# Substitutions in a minibinder against a NUDIX hydrolase

A tryptophan, with its broad, flat ring, sits on a helix near the C-terminus of our target, a NUDIX hydrolase. The site around it includes a neighboring helix, the connecting loop and the target's N-terminal segment. All structures and binding outcomes here come from computation, and none is backed by experiment.

Target sequence: MLQFGEPRPGLNYRLRPTAFGLVFHDGKLACVRVDRGDATYYDLPGGAIDGDETEEQALVREFVEETGMAVKPFSRIAEAAQYFRKSDGEAINNRGGFWIAEYLSLDPAAKVEADHELVWLHPHTALKELRHDAHAWAVSAWLRR

Starting binder, 63 residues: SDEDARAQFERVFRILVSHGRLSPDALGPSLLELLQRRPGESSEAYAERIHRLIEEVIAEAAR

The two are predicted to dock like this:
Amino acid sequence: MLQFGEPRPGLNYRLRPTAFGLVFHDGKLACVRVDRGDATYYDLPGGAIDGDETEEQALVREFVEETGMAVKPFSRIAEAAQYFRKSDGEAINNRGGFWIAEYLSLDPAAKVEADHELVWLHPHTALKELRHDAHAWAVSAWLRR
Amino acid sequence: SDEDARAQFERVFRILVSHGRLSPDALGPSLLELLQRRPGESSEAYAERIHRLIEEVIAEAAR
């Protein structure tokens, strides 16, 4: 599994199991623009695996919460880990799969993450704009297929 | 734009090289020359050429 990010010496990075998705619809990739007030960045939809969830279950839940989109994961095309710092300073090492998922439907009223906005990016634009190298790597893996 | 296409390539290339998936000289001796717009090349043609180059380095890294 590839490890991305540059850890700072002396910090303990908490392992966080995750799942992220690649949904292509009409030639564009579903991304989320995240607005944290003092920063705006782009991620693939996804996040932490809660409790006893599988990667697929977490991914389906996170897509709805972040975008209002219902999806069906069907192909795990990459896995990676990513060091980063949360806005509160917590040091995290995300680790998990990246899944191609089928677009099923979109209900904007189902979204609950107010600071996330669904945006559709050309895959090459996503390669440049995605915050994490792990996410750009996953898009590269998809382009390879 | 030229800048966007170049940035897209440079990110992918850096990722592959830094993780040992691609040799820094995999595209030959003049990578810098490959990334410049050629005489008579439109911005659209340049972007398409850079996107094909992205696909080439991804494929080379998979060998």

Each variant makes one substitution in the baseline, the best binder design so far.

1. Binder Arg14, on helix 1, forms a salt bridge with target Asp133. Is predicted binding enhanced by Arg14Pro? No, it is diminished, and the baseline stands. The variant cannot be placed reliably on the target. Proline removes the charge and probably disturbs the helix too, so the two effects cannot be separated.

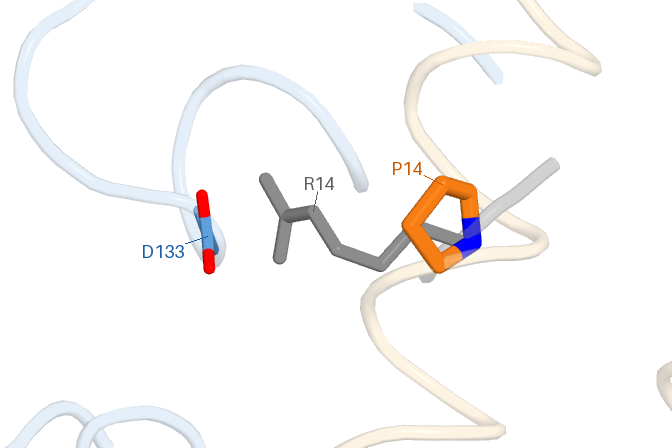
Arg14Pro beside target Asp133, with the old side chain in gray, the new one in orange and the target in blue. These views use one predicted model apiece and draw its polar contacts as dashes; some don't hold up in repeat predictions, and the text doesn't count them.

2. Binder Leu16, on helix 1, rests against target Trp137. Is Leu16Ile predicted to bind better than the baseline, worse, or the same? About the same, so leucine stays. Isoleucine only grazes Trp137, which suggests that close contact from this position matters little.

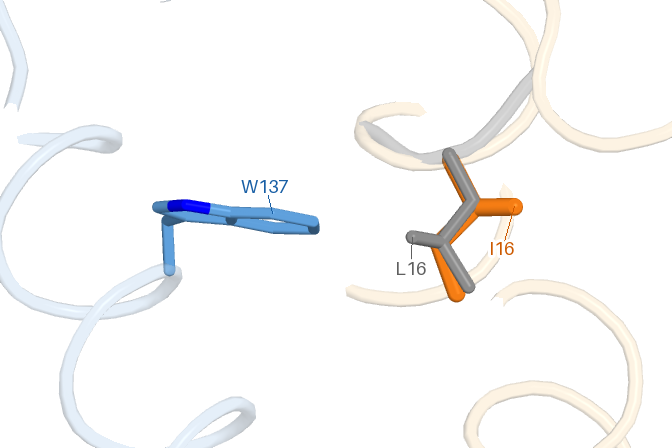
Leu16Ile beside target Trp137.

3. Binder Ala62, on helix 3, touches target Arg144. Would Ala62Phe be worth keeping? Yes, predicted binding improves greatly, and this variant becomes the baseline. Phenylalanine meets target Trp137, Ser140, Ala141 and Arg144, while binder Arg11 gains a hydrogen bond to the backbone of target Arg131. The large nonpolar ring likely covers a surface that alanine cannot reach.

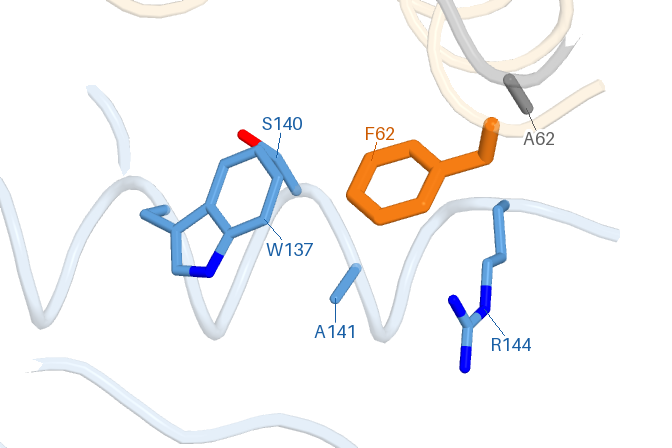
Ala62Phe with target Trp137, Ser140, Ala141 and Arg144.

4. Binder Arg21, in a loop, lies against target Trp137. Which better describes Arg21Met, a stronger predicted binder or a weaker one? A stronger one, and Met21 joins Phe62 in the baseline. Methionine keeps the Trp137 contact, and binder His19 gains a hydrogen bond to the backbone of target Gln3. Binder Ile15 and Leu16 part from target Phe4 and Trp137, respectively, and binder Glu55 loses its hydrogen bond to target His124. A flexible, uncharged chain may suit the tryptophan well enough to outweigh these losses.

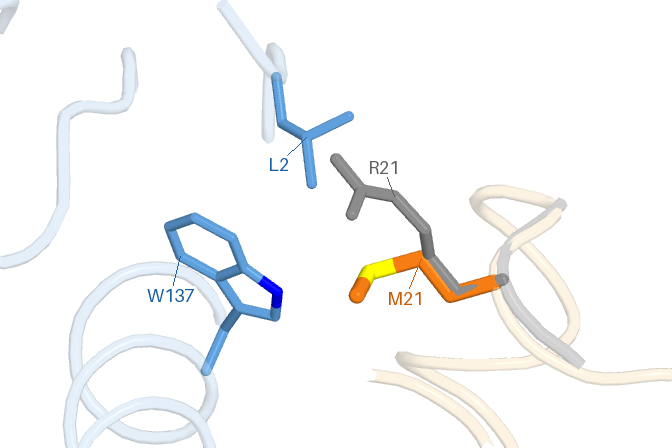
Arg21Met with target Leu2 and Trp137.

5. Binder Phe62 now spans target Trp137, Ser140, Ala141 and Arg144. Does Phe62His strengthen binding? No, predicted binding gets much weaker, and phenylalanine stays. Histidine reaches only Ala141 and Arg144. Its smaller, more polar ring seems a poor cover for this patch.

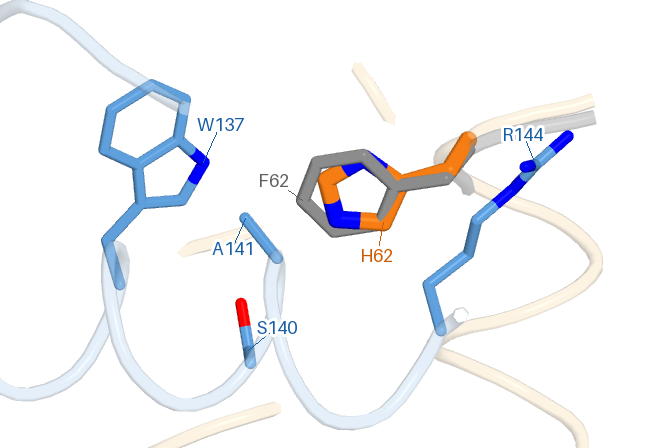
Phe62His with target Trp137, Ser140, Ala141 and Arg144.

6. Binder Ile15, on helix 1, sits against target Asp133 and Trp137. Is modelled binding enhanced by Ile15Leu? No, it is diminished, so isoleucine remains. Leucine touches target Phe4, Asp133 and Ala136 but leaves Trp137. The two side chains are the same size, so the position of the branch probably decides the fit.

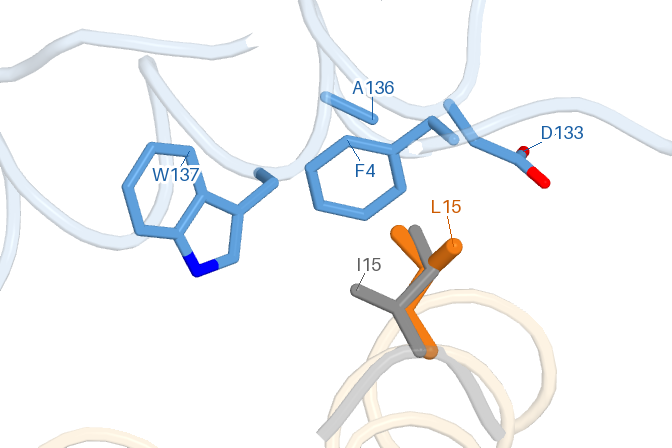
Ile15Leu with target Phe4, Asp133, Ala136 and Trp137.

7. Binder His19, on helix 1, contacts target Leu2 and Phe4 and hydrogen-bonds to the backbone of target Gln3. Is His19Phe better, worse, or the same for predicted binding? Worse, and it is set aside. Phenylalanine keeps the Leu2 and Phe4 contacts but cannot make the hydrogen bond, a likely cause of the decline. Binder Met21 also leaves target Trp137, although binder Ile15 regains target Phe4 and binder Glu55 bonds again to target His124.

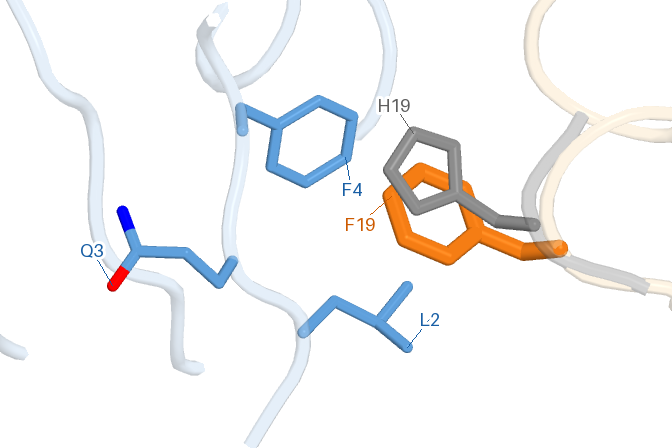
His19Phe with target Leu2, Gln3 and Phe4.

8. Binder Gln8, on helix 1, lies against target His124 and Lys128. Would Gln8Glu be worth adopting? Not especially; predicted binding barely changes, and the baseline stands. Glutamate keeps both contacts, and binder Asp4 gains packing against Lys128. The similar shape seems sufficient, with no evident reward for a negative charge near the lysine.

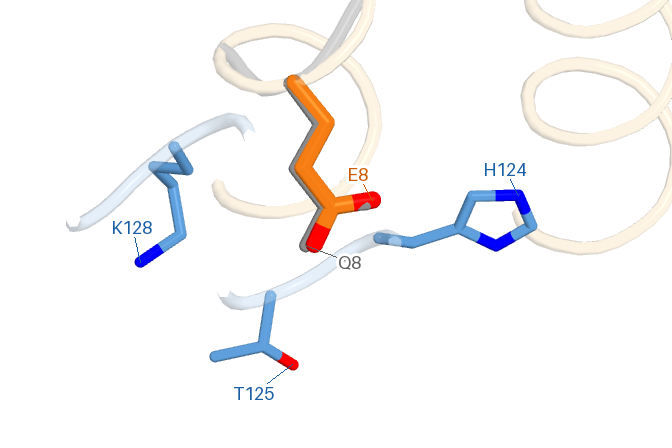
Gln8Glu with target His124, Thr125 and Lys128.

9. Binder Arg11, on helix 1, hydrogen-bonds to the target backbone at Leu127, Lys128, Leu130, Arg131 and His132. It also forms a salt bridge with target Asp133 and touches Ala136. Is Arg11Leu expected to be a stronger binder or a weaker one? A far weaker one, so arginine stays. No dependable bound arrangement emerges, probably because a leucine side chain offers neither the charge nor the hydrogen-bond donors that this stretch accepts.

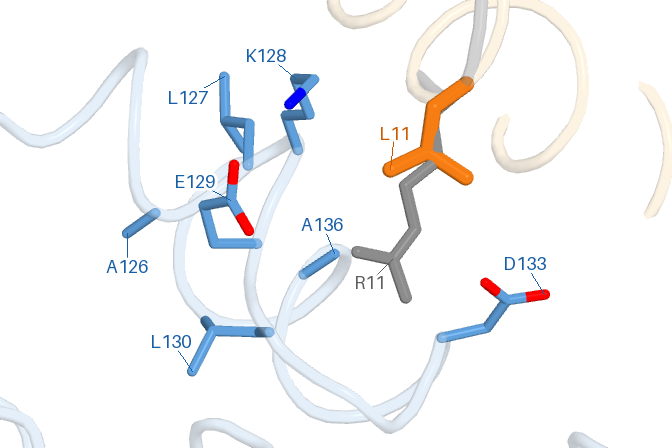
Arg11Leu laid onto the baseline's pose, with target residues including Leu127, Lys128, Leu130 and Asp133.

10. Binder Asp4, early in helix 1, forms a salt bridge with target Lys128. Does Asp4Glu strengthen binding? No, computed binding stays about the same, and aspartate is retained. Glutamate merely brushes target Thr125 and Lys128, so the lost salt bridge appears to contribute little.

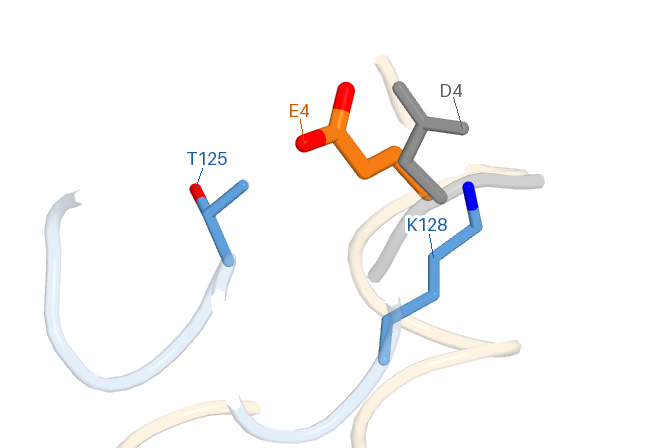
Asp4Glu with target Thr125 and Lys128.

11. Return to binder Ile15, against target Asp133 and Trp137. Is predicted binding enhanced by Ile15Tyr? No, it is sharply diminished, and the baseline holds. The variant's position on the target is uncertain. A plausible reading is that the bulky ring does not fit where isoleucine does.

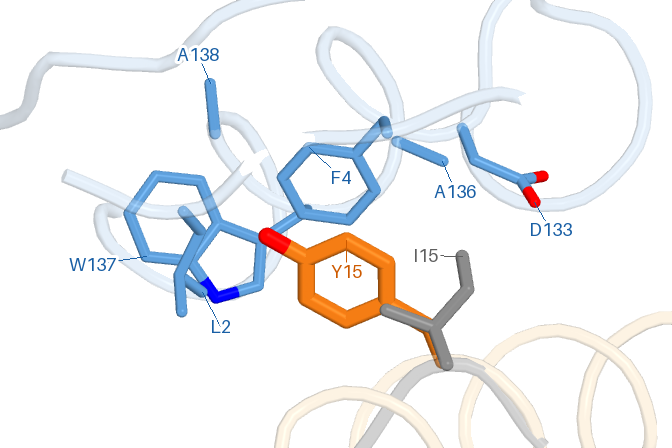
Ile15Tyr laid onto the baseline's pose, with target residues including Phe4, Asp133, Ala136 and Trp137.

12. Binder Val12, on helix 1, contacts target Leu127. Is Val12Leu better, worse, or the same for modelled binding? Much the same, so valine stays. Leucine makes only light contact with target Leu127 and Ser140, and binder Arg11 loses its contact with target Ala136. The extra carbon seems tolerated without adding useful packing.

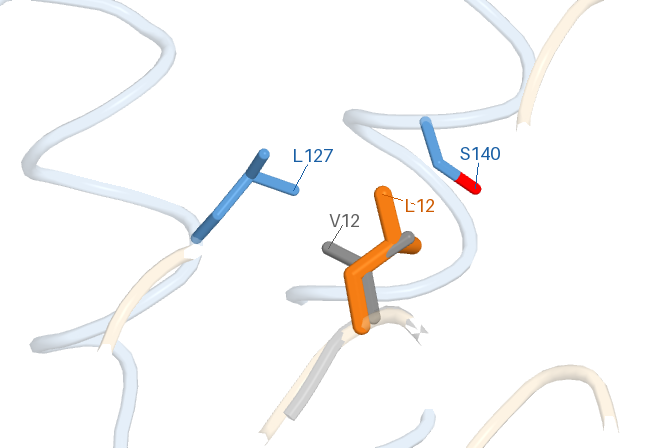
Val12Leu with target Leu127 and Ser140.

13. Binder Met21 leans on target Trp137 from its loop. Would Met21Phe be worth keeping? No, predicted binding declines with it. Phenylalanine touches target Leu2 as well as Trp137, but binder His19 loses its own contact with Leu2. The rigid ring may crowd a spot that flexible methionine can share.

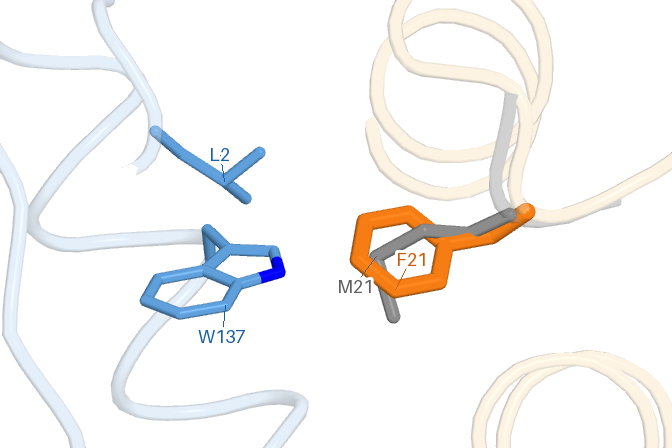
Met21Phe with target Leu2 and Trp137.

14. Binder Ile54, on helix 3, just skims target His124 and Leu127. Does Ile54Phe give a stronger predicted binder or a weaker one? A much weaker one, and isoleucine stays. There is no trustworthy model of the complex to show why. The ring may crowd the target or the binder's own helices, since light contact need not mean spare room.

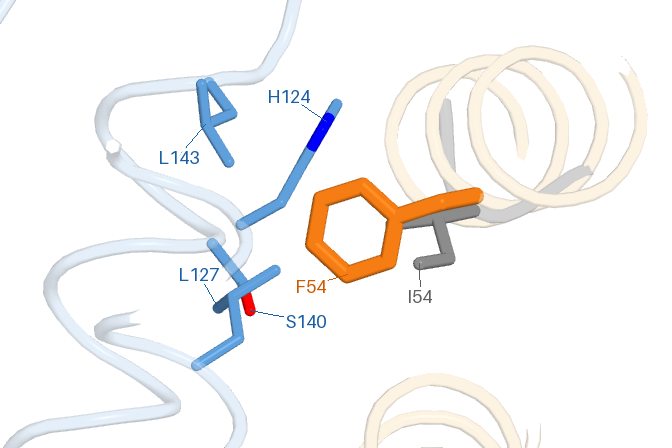
Ile54Phe laid onto the baseline's pose, with target His124, Leu127, Ser140 and Leu143.

15. Binder Glu55, on helix 3, makes only glancing contact with target His124. Does Glu55Asp strengthen binding? No, predicted binding stays about level, and the baseline is unchanged. Aspartate hydrogen-bonds to His124, and binder Ile54 settles against the same residue. The new bond may do little more than replace bonds to water.

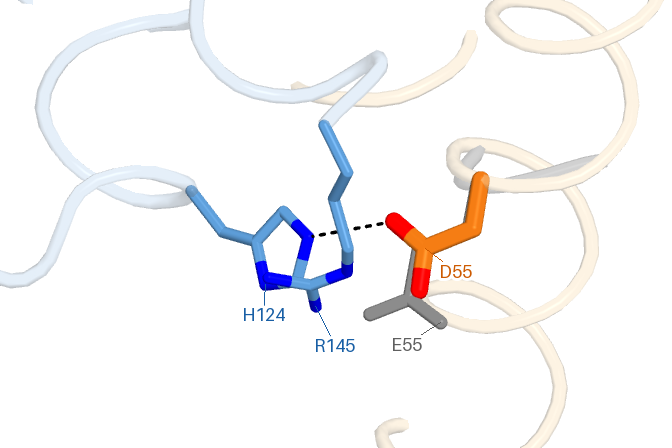
Glu55Asp with target His124 and Arg145.

16. Consider binder Ile15 again, touching target Asp133 and Trp137. Is computed binding enhanced by Ile15Phe? No, it is greatly diminished, so isoleucine remains. As with tyrosine, the binder has no convincing placement. Phenylalanine lacks tyrosine's hydroxyl, which points to the ring's bulk and shape as the shared problem.

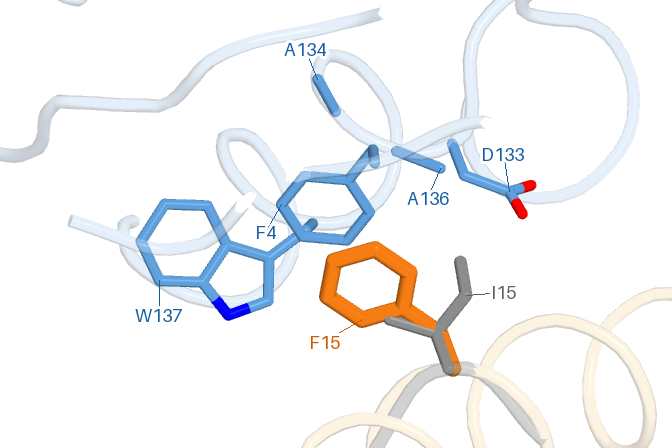
Ile15Phe laid onto the baseline's pose, with target Phe4, Asp133, Ala134, Ala136 and Trp137.

17. Binder Ile58, on helix 3, nestles against target Ser140, Leu143 and Arg144. Is Ile58Met predicted to bind better, worse, or the same? Far worse, and it is dropped. Methionine trades Leu143 for target Trp137, while binder Phe62 loses target Ser140 and Ala141. Contacts also shift at binder Asp4, Gln8 and Ile15. The longer chain may intrude on the patch that Phe62 covers.

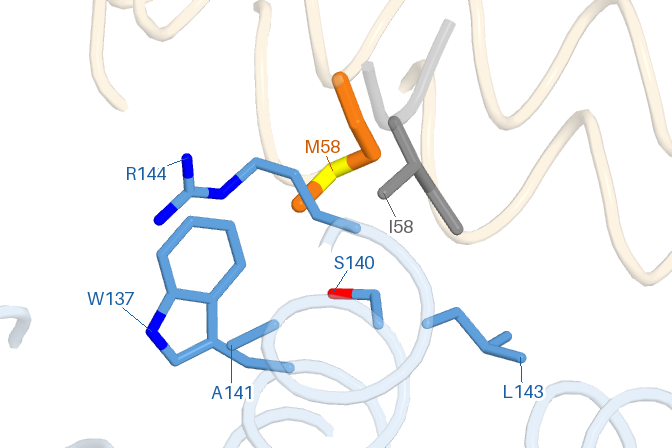
Ile58Met with target Trp137, Ser140, Ala141, Leu143 and Arg144.

18. Binder Arg11, as before, bonds to the target backbone, pairs with target Asp133 and touches Ala136. Would Arg11Trp be worth adopting? No, predicted binding falls steeply, and the complex can no longer be modelled with confidence. Tryptophan is large but rigid and neutral, with a single side-chain donor, so it presumably cannot reproduce arginine's network.

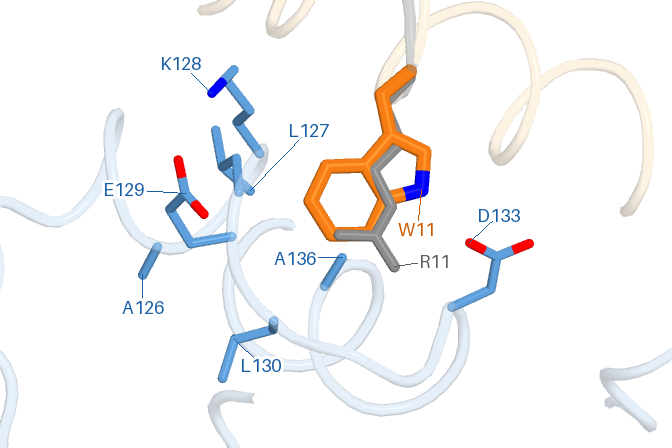
Arg11Trp laid onto the baseline's pose, with target residues including Leu127, Lys128, Leu130 and Asp133.

19. Binder Gln8 still contacts target His124 and Lys128. Which better describes Gln8Leu, a stronger predicted binder or a weaker one? A far weaker one, so glutamine stays. Leucine keeps both contacts and adds target Leu127. However, binder Ala7 leaves Lys128, and binder Arg11 loses its bond to the backbone of target Arg131 and its contact with Ala136. A branched, nonpolar side chain here may unsettle its neighbors in a way that glutamine and glutamate do not.

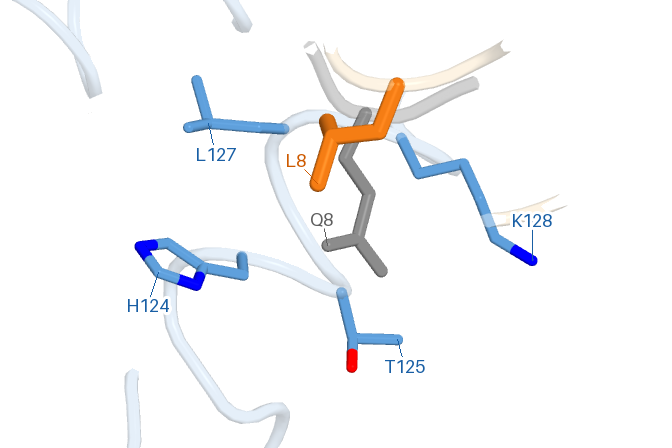
Gln8Leu with target His124, Thr125, Leu127 and Lys128.

The best design in the series carries Ala62Phe and Arg21Met. It is predicted to bind far better than the start, and its interface is modelled with confidence.

Final sequence: SDEDARAQFERVFRILVSHGMLSPDALGPSLLELLQRRPGESSEAYAERIHRLIEEVIAEAFR

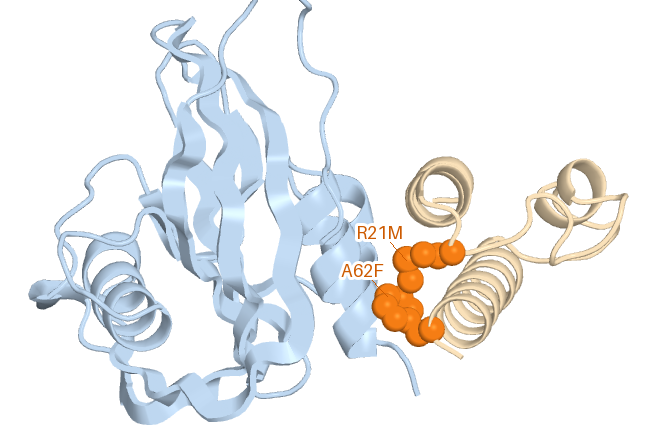
The whole final complex, with the target in pale blue, the binder in pale orange and the side chains from Arg21Met and Ala62Phe as orange spheres.

What does this target want from a binder? On binder helix 1, the predictions favor arginine at 11, donating hydrogen bonds to the target backbone and pairing with target Asp133. They favor isoleucine at 15 against target Trp137, and histidine at 19, which combines packing and a hydrogen bond at the target's N-terminal segment. Binder position 8 accepts polar glutamine or glutamate. Binder Arg14 supplies another salt bridge to Asp133, though it is compared only with proline.

Around target Trp137 and along its helix, the predictions favor nonpolar binder side chains of particular shapes: flexible methionine at 21, compact isoleucine at 58 and a broad phenylalanine ring at 62. Conservative substitutions at binder positions 4, 12, 16 and 55 make little predicted difference.

The predictions argue against leucine or tryptophan at binder position 11, proline at 14, leucine at 8 or 15, aromatic rings at 15, phenylalanine at 19, 21 or 54, methionine at 58 and histidine at 62. They tend to favor added contact when it leaves the binder's Arg11, His19 and Phe62 with their target partners.